# Side-chain swaps in an antibody Fv against a DUF2922 protein

The target is a DUF2922 domain-containing protein from Anoxybacillus.

Target sequence: MKTLELQFVNEEGKTVRLSVDAPRDDVTQIQVANVMDVIIAANVFPSSGGDLMGKKGARLIDTTVTEWTFM

Starting Fv, with VH and VL each numbered sequentially: VH: QVQLVQSGAEVKKPGSSVKVSCKASGGDIDDLLLSWVRQAPGQGLEYLGEVYPIIRLANYNKKFKGRVTITADKSTSTAYMELSSLRSEDTAVYYCARYSLDPRTRDINLDYWGQGTMVTVSS VL: DVVMTQSPLSLPVTLGQPASISCRSSQSLVDSYGDNQLNWFQQRPGQSPRRLIYKASNRASGVPDRFSGSGSGTDFTLKISRVEAEDVGVYYCMQTYQGPYTFGQGTKLEIK

Here is the predicted structure of the unmutated complex.
Amino acid sequence: MKTLELQFVNEEGKTVRLSVDAPRDDVTQIQVANVMDVIIAANVFPSSGGDLMGKKGARLIDTTVTEWTFM
Amino acid sequence: QVQLVQSGAEVKKPGSSVKVSCKASGGDIDDLLLSWVRQAPGQGLEYLGEVYPIIRLANYNKKFKGRVTITADKSTSTAYMELSSLRSEDTAVYYCARYSLDPRTRDINLDYWGQGTMVTVSS
Amino acid sequence: DVVMTQSPLSLPVTLGQPASISCRSSQSLVDSYGDNQLNWFQQRPGQSPRRLIYKASNRASGVPDRFSGSGSGTDFTLKISRVEAEDVGVYYCMQTYQGPYTFGQGTKLEIK
């Protein structure tokens, strides 16, 4: 299960995270950075610490779950 | 120039769903932010949400949370808006619109609109 | 949500005369860069909306210079210096300061 996590910094200097499930396999670092600039400019994602001001980073997270159920 | 061509008019029953398409030509859909706006007959404009096609991120007006889904398909240069659990109040013309964004000047420009798609919800 | 209030809602104008439309927001639209995130749109009868003004005072490409925008903070004005027959339609202000983006109720401009 893959998740793309975008990390922004708000006006209070705190990290704000946006997560996207099942990201495209062909997305590049440059494309991610550019779209994060668009998200900052659009200001459509609220934050308790003010507007999004900058990019901190991004992570592609791939999670594997093994589950055991005991009745 | 960039053109946004929408699918044709639809007549739907209450409780059903509608999916409106918006095909972009004259540009790469990945370079675009696509928004959806509606206008009930004789009424003003209402913002539904947007999609960021490159990362498959969509964001919705809270008013429509749980009923609206906005997606994009790069291979066909087409965005979609699906509205579920239709009510008579959802009767409106639905527009897609493109943002033009210049990050250096931070100009956010809703500069190209589709022709609109009439969705009529009748019991 | 940011509430946008337009006045007047109906504006009959004599051809060649000036017109003025007011838009007030429920909160300041000044972003962290000092820009007013306020837009004006024109919707001619039977057409999709067309952008006229962005950032309160900047004309969009192809918009005649008889259209001008002014204002800051919460109070904004769209002016048409000399109304022409092609100006008939509904005018909307729209804030792009924060999501969800919201519109004024619209001002219907008619030639009397």
């Amino acid at each position: 299960m893959k998740t793309l996590e975008l990390q922004f910094v708000n006006e209070e200097g705190k990290t704000v995270r946006l997560s996207v499930d099942a990201p495209r396999d062909d997305v590049t670092q440059i494309q991610v950075a550019n779209v994060m600039d668009v998200i900052i400019a659009a200001n459509v994602f609220p934050s308790s610490g003010g507007d999004l001001m900058g990019k901190k980073g991004a992570r592609l997270i791939d999670t594997t779950v093994t589950e055991w159920t005991f009745m | 120039q960039v053109q946004l061509v929408q699918s044709g008019a639809e007549v739907k029953k209450p409780g059903s769903s509608v999916k409106v398409s918006c095909k972009a030509s004259g540009g790469d859909i990945d370079d675009l932010l696509l928004s959806w706006v509606r206008q009930a007959p004789g009424q003003g404009l209402e913002y539904l949400g947007e999609v960021y096609p490159i990362i498959r991120l969509a964001n919705y007006n809270k008013k429509f949370k749980g009923r609206v889904t906005i997606t994009a398909d790069k291979s066909t240069s087409t965005a979609y808006m699906e509205l579920s659990s239709l009510r008579s109040e959802d009767t409106a013309v639905y527009y897609c619109a493109r943002y033009s964004l210049d990050p250096r000047t931070r100009d956010i420009n809703l500069d190209y609109w589709g022709q609109g798609t009439m969705v009529t919800v009748s019991s | 949500d940011v509430v946008m209030t337009q006045s007047p809602l109906s504006l009959p104008v004599t051809l060649g005369q000036p017109a003025s439309i007011s838009c007030r927001s429920s909160q300041s639209l000044v972003d962290s860069y000092g820009d007013n995130q306020l837009n004006w749109f024109q919707q001619r009868p039977g057409q999709s909306p067309r952008r006229l003004i962005y950032k309160a005072s900047n004309r969009a490409s192809g918009v005649p210079d008889r259209f001008s925008g002014s204002g800051s903070g919460t109070d904004f004005t769209l002016k048409i210096s000399r109304v022409e027959a092609e100006d008939v339609g509904v005018y909307y202000c729209m804030q792009t300061y924060q999501g969800p983006y919201t519109f004024g109720q619209g001002t219907k401009l008619e030639i009397k």

All structures and binding outcomes here are computed predictions that only experiments could confirm.

## Trial 1: VL Tyr33 to Phe

Q: VL Tyr33, in CDR-L1, has no stable contact with the target. What is the predicted effect on binding of swapping it for Phe?

A: Neutral, so the starting design remains the running best. Phe rests on target Met53, and VL Ser32 gains hydrogen bonds to target Glu11 and Asp51, but the added contacts bring no clear benefit.

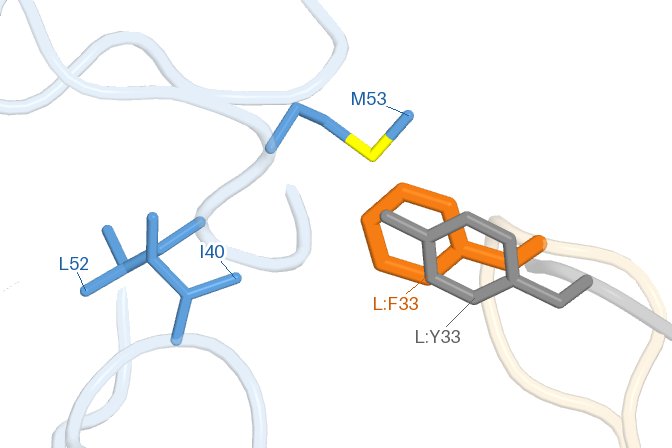
VL Tyr33 (gray) to Phe (orange), with target Ile40, Leu52 and Met53 in blue. Here and below, any dashes link polar atoms that lie close in one sampled model; some don't hold up in repeat predictions, and the text doesn't count them.

## Trial 2: VH Arg56 to Asp

Q: VH Arg56, in CDR-H2, lies against target Arg24. How would Asp change the interaction?

A: It likely wouldn't change it, and the swap is set aside. Despite its complementary charge, Asp forms no lasting contact with target Arg24, and the original contact seems dispensable.

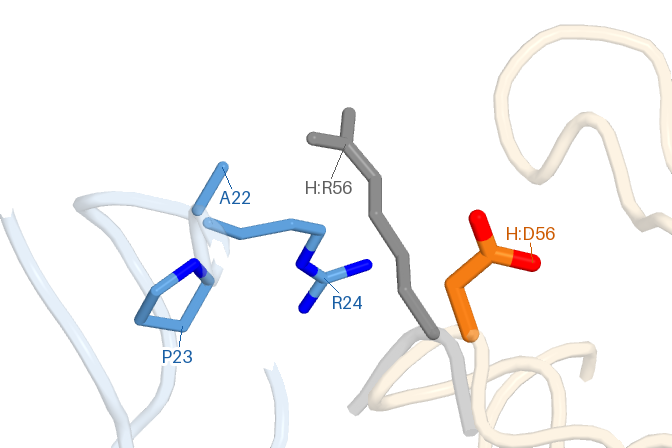
VH Arg56 to Asp, with target Ala22, Pro23 and Arg24.

## Trial 3: VH Leu33 to Ile

Q: VH Leu33, in CDR-H1, touches Val38 on a target helix. Is the Ile variant a weaker or stronger partner?

A: Stronger, by prediction, and it becomes the running best. Ile keeps the contact with target Val38, while VH Tyr52 loses its own. Branching nearer the backbone may fit better, though the contacts do not explain the gain.

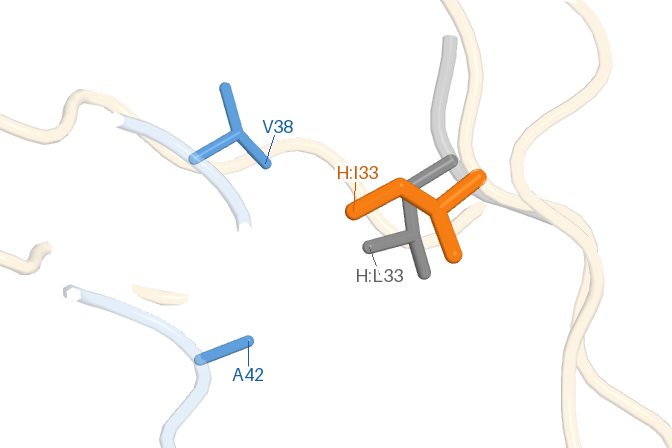
VH Leu33 to Ile, with target Val38 and Ala42.

## Trial 4: VH Arg56 to Tyr and VL Gly99 to Ala

Q: VH Arg56 touches target Arg24 and now hydrogen-bonds to the backbone of target Ala22. VL Gly99, in CDR-L3, bonds backbone to backbone with target Asn43. Is binding preserved, improved or reduced with Tyr and Ala, respectively?

A: Sharply reduced in the prediction, so neither is kept. Tyr still touches target Arg24 but lacks the hydrogen bond. Ala keeps its backbone bond and meets target Val44. Its methyl group may crowd a close approach, but neither swap is tested alone.

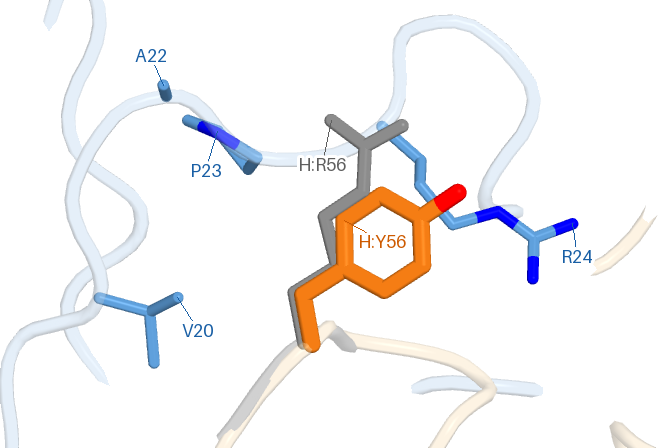
VH Arg56 to Tyr, with target Val20, Ala22 and Arg24.

## Trial 5: VH Tyr99 to Leu and VL Tyr97 to Arg

Q: VH Tyr99, in CDR-H3, rests on target Ala42, and the backbone of VL Tyr97, in CDR-L3, hydrogen-bonds to target Asn43. With Leu and Arg in their places, does the variant gain or lose affinity?

A: It gains predicted affinity and becomes the running best. Leu makes no steady contact. Arg keeps the backbone bond and adds a salt bridge to target Asp51, which also gains a hydrogen bond from VL Ser32. Charge pairing is a plausible cause, although either swap could contribute.

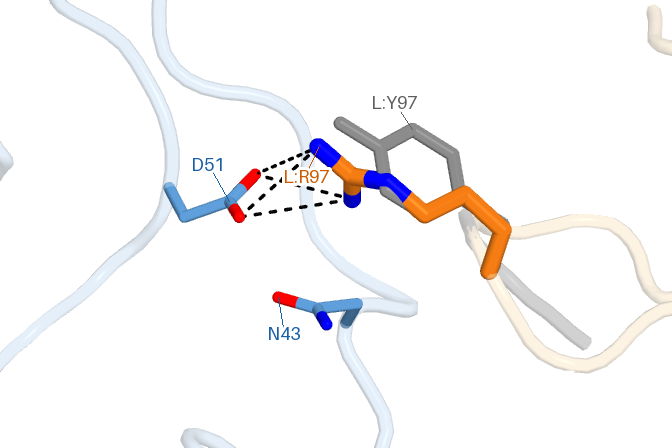
VL Tyr97 to Arg, with target Asn43 and Asp51.

## Trial 6: VH Glu50 to Tyr

Q: VH Glu50, in CDR-H2, only grazes target Val44. What impact does Tyr have on binding strength?

A: Computed binding strength falls steeply, so Glu stays. Tyr makes fuller contact with target Val44, but its ring may be too bulky for the surrounding space.

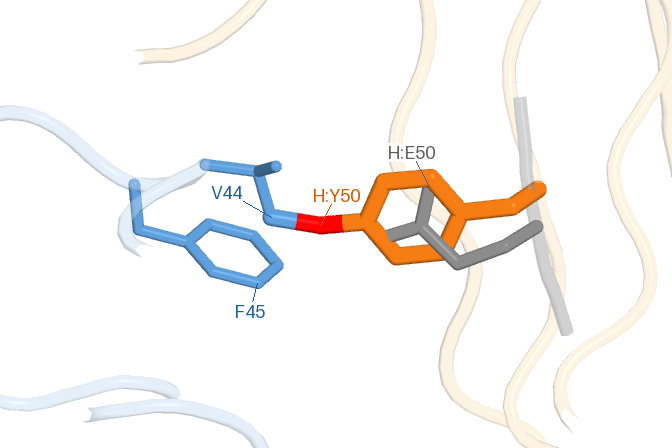
VH Glu50 to Tyr, with target Val44 and Phe45.

## Trial 7: VH Ile54 to Ala and VH Pro103 to Lys

Q: VH Ile54, in CDR-H2, touches target Val27 and Gln31, while VH Pro103, in CDR-H3, has no consistent partner. What is the predicted effect of swapping them for Ala and Lys?

A: Positive, and both join the running best. Ala retains only target Gln31. Lys forms a salt bridge with target Asp37 and a hydrogen bond with target Asn34, and VL Tyr33 picks up target Met53. Lys seems well suited to these polar helix residues, but its share of the gain is not isolated.

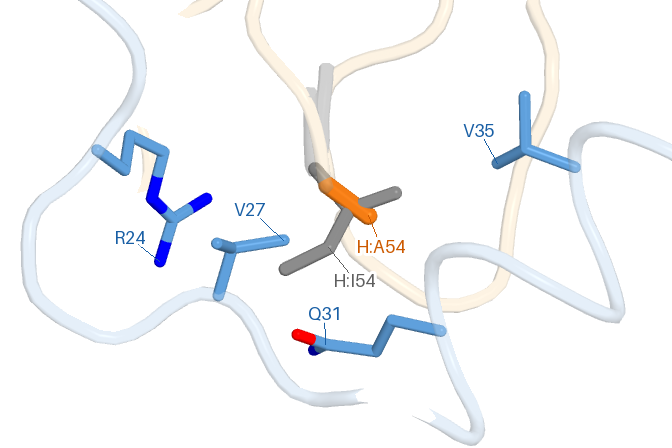
VH Ile54 to Ala, with target Val27, Gln31 and Val35.

## Trial 8: VH Tyr52 to Leu and VL Tyr33 to Pro

Q: VH Tyr52, in CDR-H2, nestles among target Val35, Ile39 and Phe45, and VL Tyr33 touches target Met53. How would Leu and Pro, respectively, change the interaction?

A: They are predicted to weaken it greatly and are dropped. Leu reaches only target Ile39, Pro loses contact, and VH Lys103 loses its salt bridge and hydrogen bond. Poorer coverage of the hydrophobic patch, an altered CDR-L1 shape or both may be responsible.

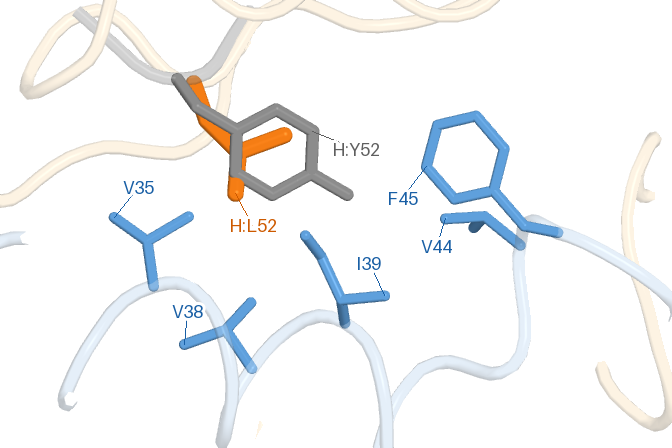
VH Tyr52 to Leu, with target Val35, Ile39 and Phe45.

## Trial 9: VL Gln98 to Tyr

Q: VL Gln98, in CDR-L3, just brushes target Asn43. Is the Tyr variant a weaker or stronger partner?

A: Apparently neither, as modelled, and the running best stands. Tyr also only skims target Asn43, suggesting that this side chain matters little.

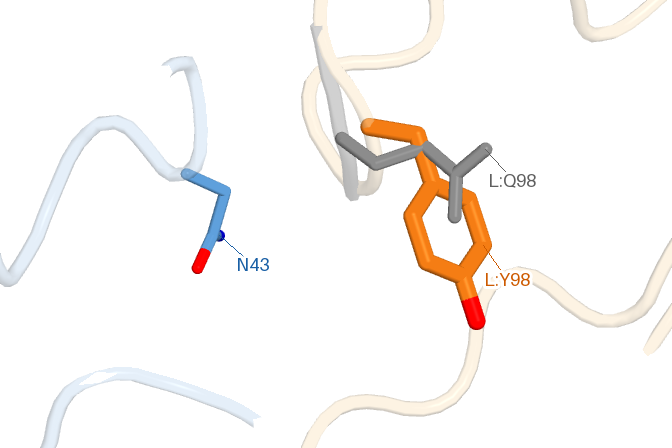
VL Gln98 to Tyr, with target Asn43.

## Trial 10: VH Tyr52 to Asn

Q: VH Tyr52 spans target Val35, Ile39 and Phe45. Is binding preserved, improved or reduced following a swap to Asn?

A: Predicted binding is heavily reduced, so Tyr stays. Asn touches only target Val35. This single swap isolates the position, and a small polar amide probably cannot replace a broad ring against hydrophobic side chains.

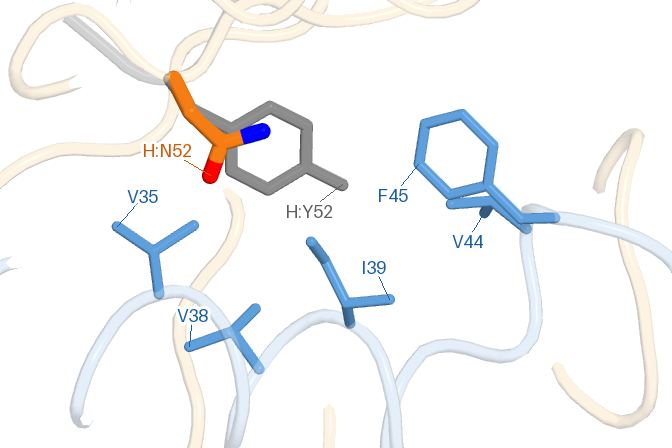
VH Tyr52 to Asn, with target Val35, Ile39 and Phe45.

## Trial 11: VH Leu99 to Phe and VL Asp31 to Tyr

Q: VH Leu99 scarcely reaches target Val38, and VL Asp31, in CDR-L1, grazes target Asp51. With Phe and Tyr in their places, does the variant gain or lose affinity against the running best?

A: It loses predicted affinity and is set aside. Phe meets target Ala42, while Tyr touches target Asn43 and Asp51 and hydrogen-bonds to the backbone of target Ile40. However, VL Ser32 loses its bonds to target Glu11 and Asp51, and VL Tyr33 leaves target Met53. The new bulk may disturb its neighbours more than it helps.

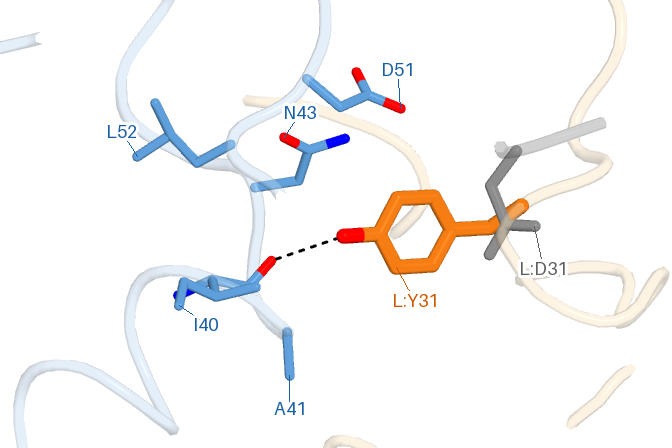
VL Asp31 to Tyr, with target Ile40, Asn43 and Asp51.

## Trial 12: VH Ile55 to Trp and VL Arg97 to Leu

Q: VH Ile55, in CDR-H2, sits against target Leu4, Val32 and Val35, and VL Arg97 pairs with target Asp51. What impact do Trp and Leu, respectively, have on binding strength?

A: Modelled binding strength drops sharply, and neither is kept. Trp additionally reaches target Val27 and Gln31, but VH Tyr52 loses target Val35 and Ile39, and VH Ile33 loses target Val38. Leu keeps the backbone bond to target Asn43 but cannot form the salt bridge. Crowding by Trp and the missing charge could both matter.

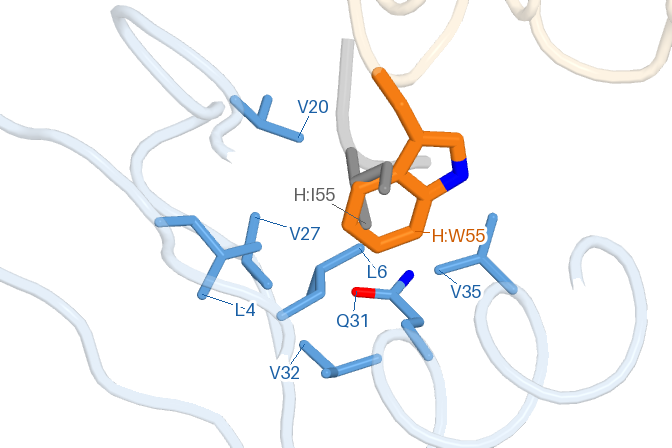
VH Ile55 to Trp, with target Leu4, Val27, Gln31, Val32 and Val35.

## Trial 13: VH Arg56 to Gln

Q: VH Arg56 bonds to the backbone of target Ala22 and lies against the similarly charged target Arg24. What is the predicted effect of Gln?

A: Neutral, so Arg stays. Gln still touches target Arg24. The hydrogen bond and the charge repulsion both disappear, and these changes may offset each other.

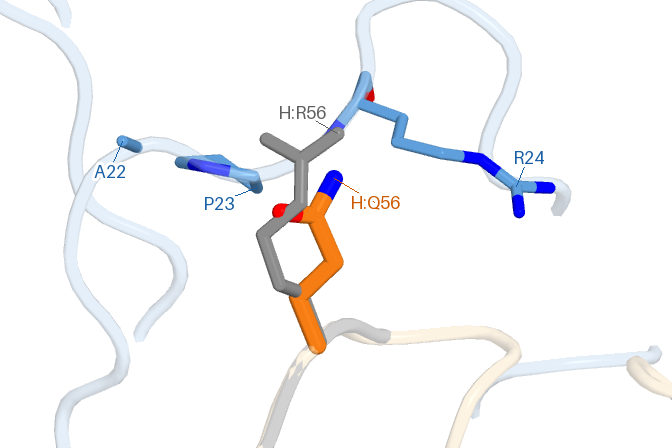
VH Arg56 to Gln, with target Ala22, Pro23 and Arg24.

## Trial 14: VH Glu50 to Leu and VL Tyr101 to Asn

Q: VH Glu50 lightly touches target Val44 and Phe45. VL Tyr101, in CDR-L3, rests on target Ala42 and Val44 and hydrogen-bonds to that alanine's backbone. How would Leu and Asn, respectively, change the interaction?

A: They are expected to weaken it severely, so the running best stands. Leu only grazes target Val44, and Asn loses contact altogether. VH Asn59 also loses its bond to the backbone of target Val44, and VH Tyr52 shifts from target Phe45 to Val38. The new Asn is probably too short, though removing Glu may also cost.

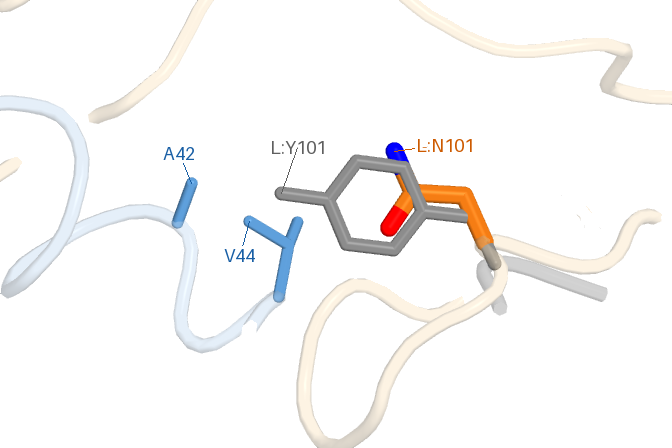
VL Tyr101 to Asn, with target Ala42 and Val44.

## Trial 15: VL Ser32 to Arg

Q: VL Ser32, in CDR-L1, hydrogen-bonds to target Glu11 and Asp51 and touches target Met53. Is the Arg variant a weaker or stronger partner?

A: Neither, by prediction, so Ser stays. Arg touches target Met53, which VL Tyr33 releases, and forms no salt bridge with the nearby acids. Its hydrogen bond to the backbone of target Leu52 may compensate for those lost.

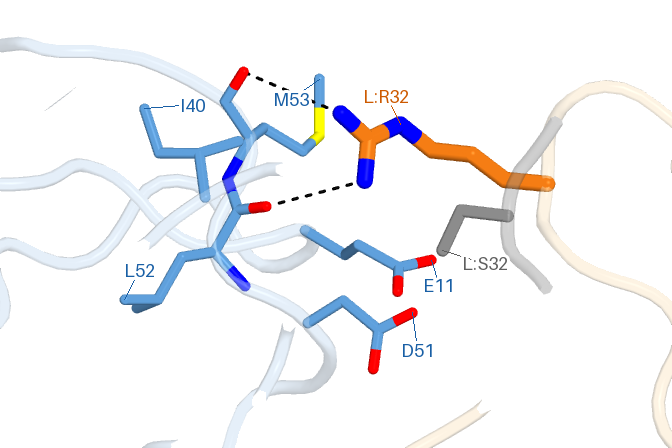
VL Ser32 to Arg, with target Glu11, Asp51, Leu52 and Met53.

## Trial 16: VH Ile33 to Thr and VH Ile108 to Val

Q: VH Ile33 touches target Val38, and VH Ile108, in CDR-H3, covers target Ala41 and Ala42. Is binding preserved, improved or reduced with Thr and Val, respectively?

A: Preserved, as computed, leaving the running best unchanged. Val keeps both alanine contacts. Thr only skims target Val38, while VH Tyr52 gains that contact and loses target Phe45. Both replacements branch near the backbone like Ile, which may explain the tolerance.

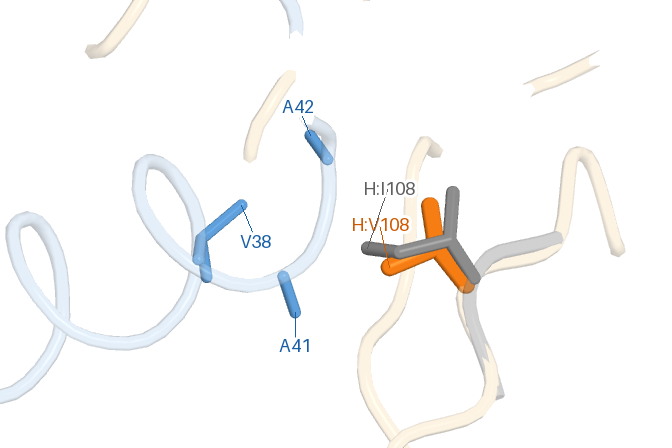
VH Ile108 to Val, with target Val38, Ala41 and Ala42.

## Trial 17: VH Tyr52 to Arg and VL Arg97 to Phe

Q: VH Tyr52 contacts target Val35, Ile39 and Phe45, and VL Arg97 forms a salt bridge with target Asp51. With Arg and Phe in their places, does the variant gain or lose affinity?

A: It loses a great deal of predicted affinity and is dropped. The new Arg touches only target Ile39, and Phe keeps the backbone bond to target Asn43 without the salt bridge. CDR-H3 contacts also rearrange. Placing a charge on a hydrophobic patch and removing one beside an acid may both hurt.

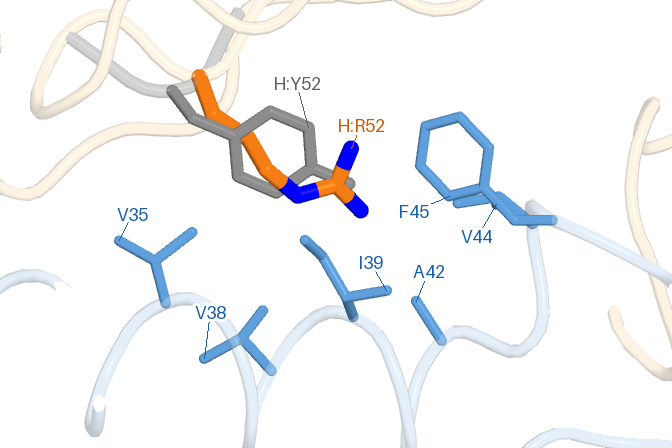
VH Tyr52 to Arg, with target Val35, Ile39 and Phe45.

## The overall best and what this target favors

The overall best comes from trial 7 and is predicted to bind far better than the start. It carries VH Leu33 to Ile, VH Ile54 to Ala, VH Tyr99 to Leu, VH Pro103 to Lys and VL Tyr97 to Arg.

Final sequence: VH: QVQLVQSGAEVKKPGSSVKVSCKASGGDIDDLILSWVRQAPGQGLEYLGEVYPAIRLANYNKKFKGRVTITADKSTSTAYMELSSLRSEDTAVYYCARLSLDKRTRDINLDYWGQGTMVTVSS VL: DVVMTQSPLSLPVTLGQPASISCRSSQSLVDSYGDNQLNWFQQRPGQSPRRLIYKASNRASGVPDRFSGSGSGTDFTLKISRVEAEDVGVYYCMQTRQGPYTFGQGTKLEIK

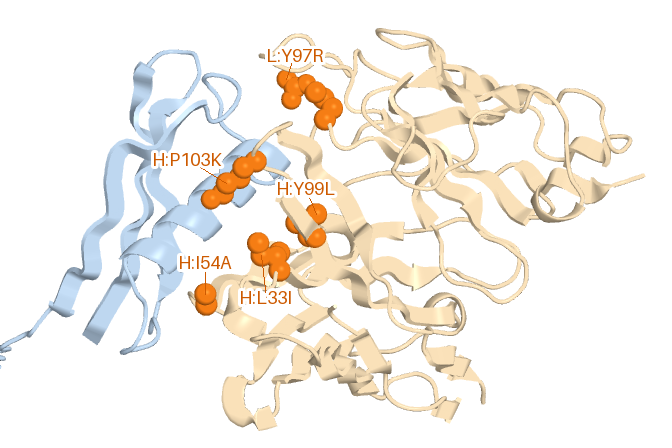
The final complex, with the target pale blue, the binder pale orange and side chains that differ from the start as orange spheres.

The predictions favor a closely fitted hydrophobic center. The clearest case is Tyr at VH 52, against target Val35, Ile39 and Phe45, and Ile does better than Leu at VH 33, beside target Val38. Paired swaps suggest, less firmly, keeping Ile at VH 55, and Gly at VL 99 and Tyr at VL 101 along target Ala42 to Val44.

Around that center, the favored designs place positive side chains beside target acids: VL Arg97 at target Asp51 and VH Lys103 at target Asp37. These arrive together with the smaller VH Leu99 and VH Ala54, respectively, so the credit remains shared. There is more freedom at VH 56 (Asp or Gln), VL 32 (Arg), VL 33 (Phe) and VL 98 (Tyr).

The predictions argue against replacing the ring at VH 52 or putting Tyr at VH 50 and, more tentatively, against extra bulk at VH 55, VL 31 or VL 99. On this target, a larger side chain can touch more residues and still leave predicted binding weaker.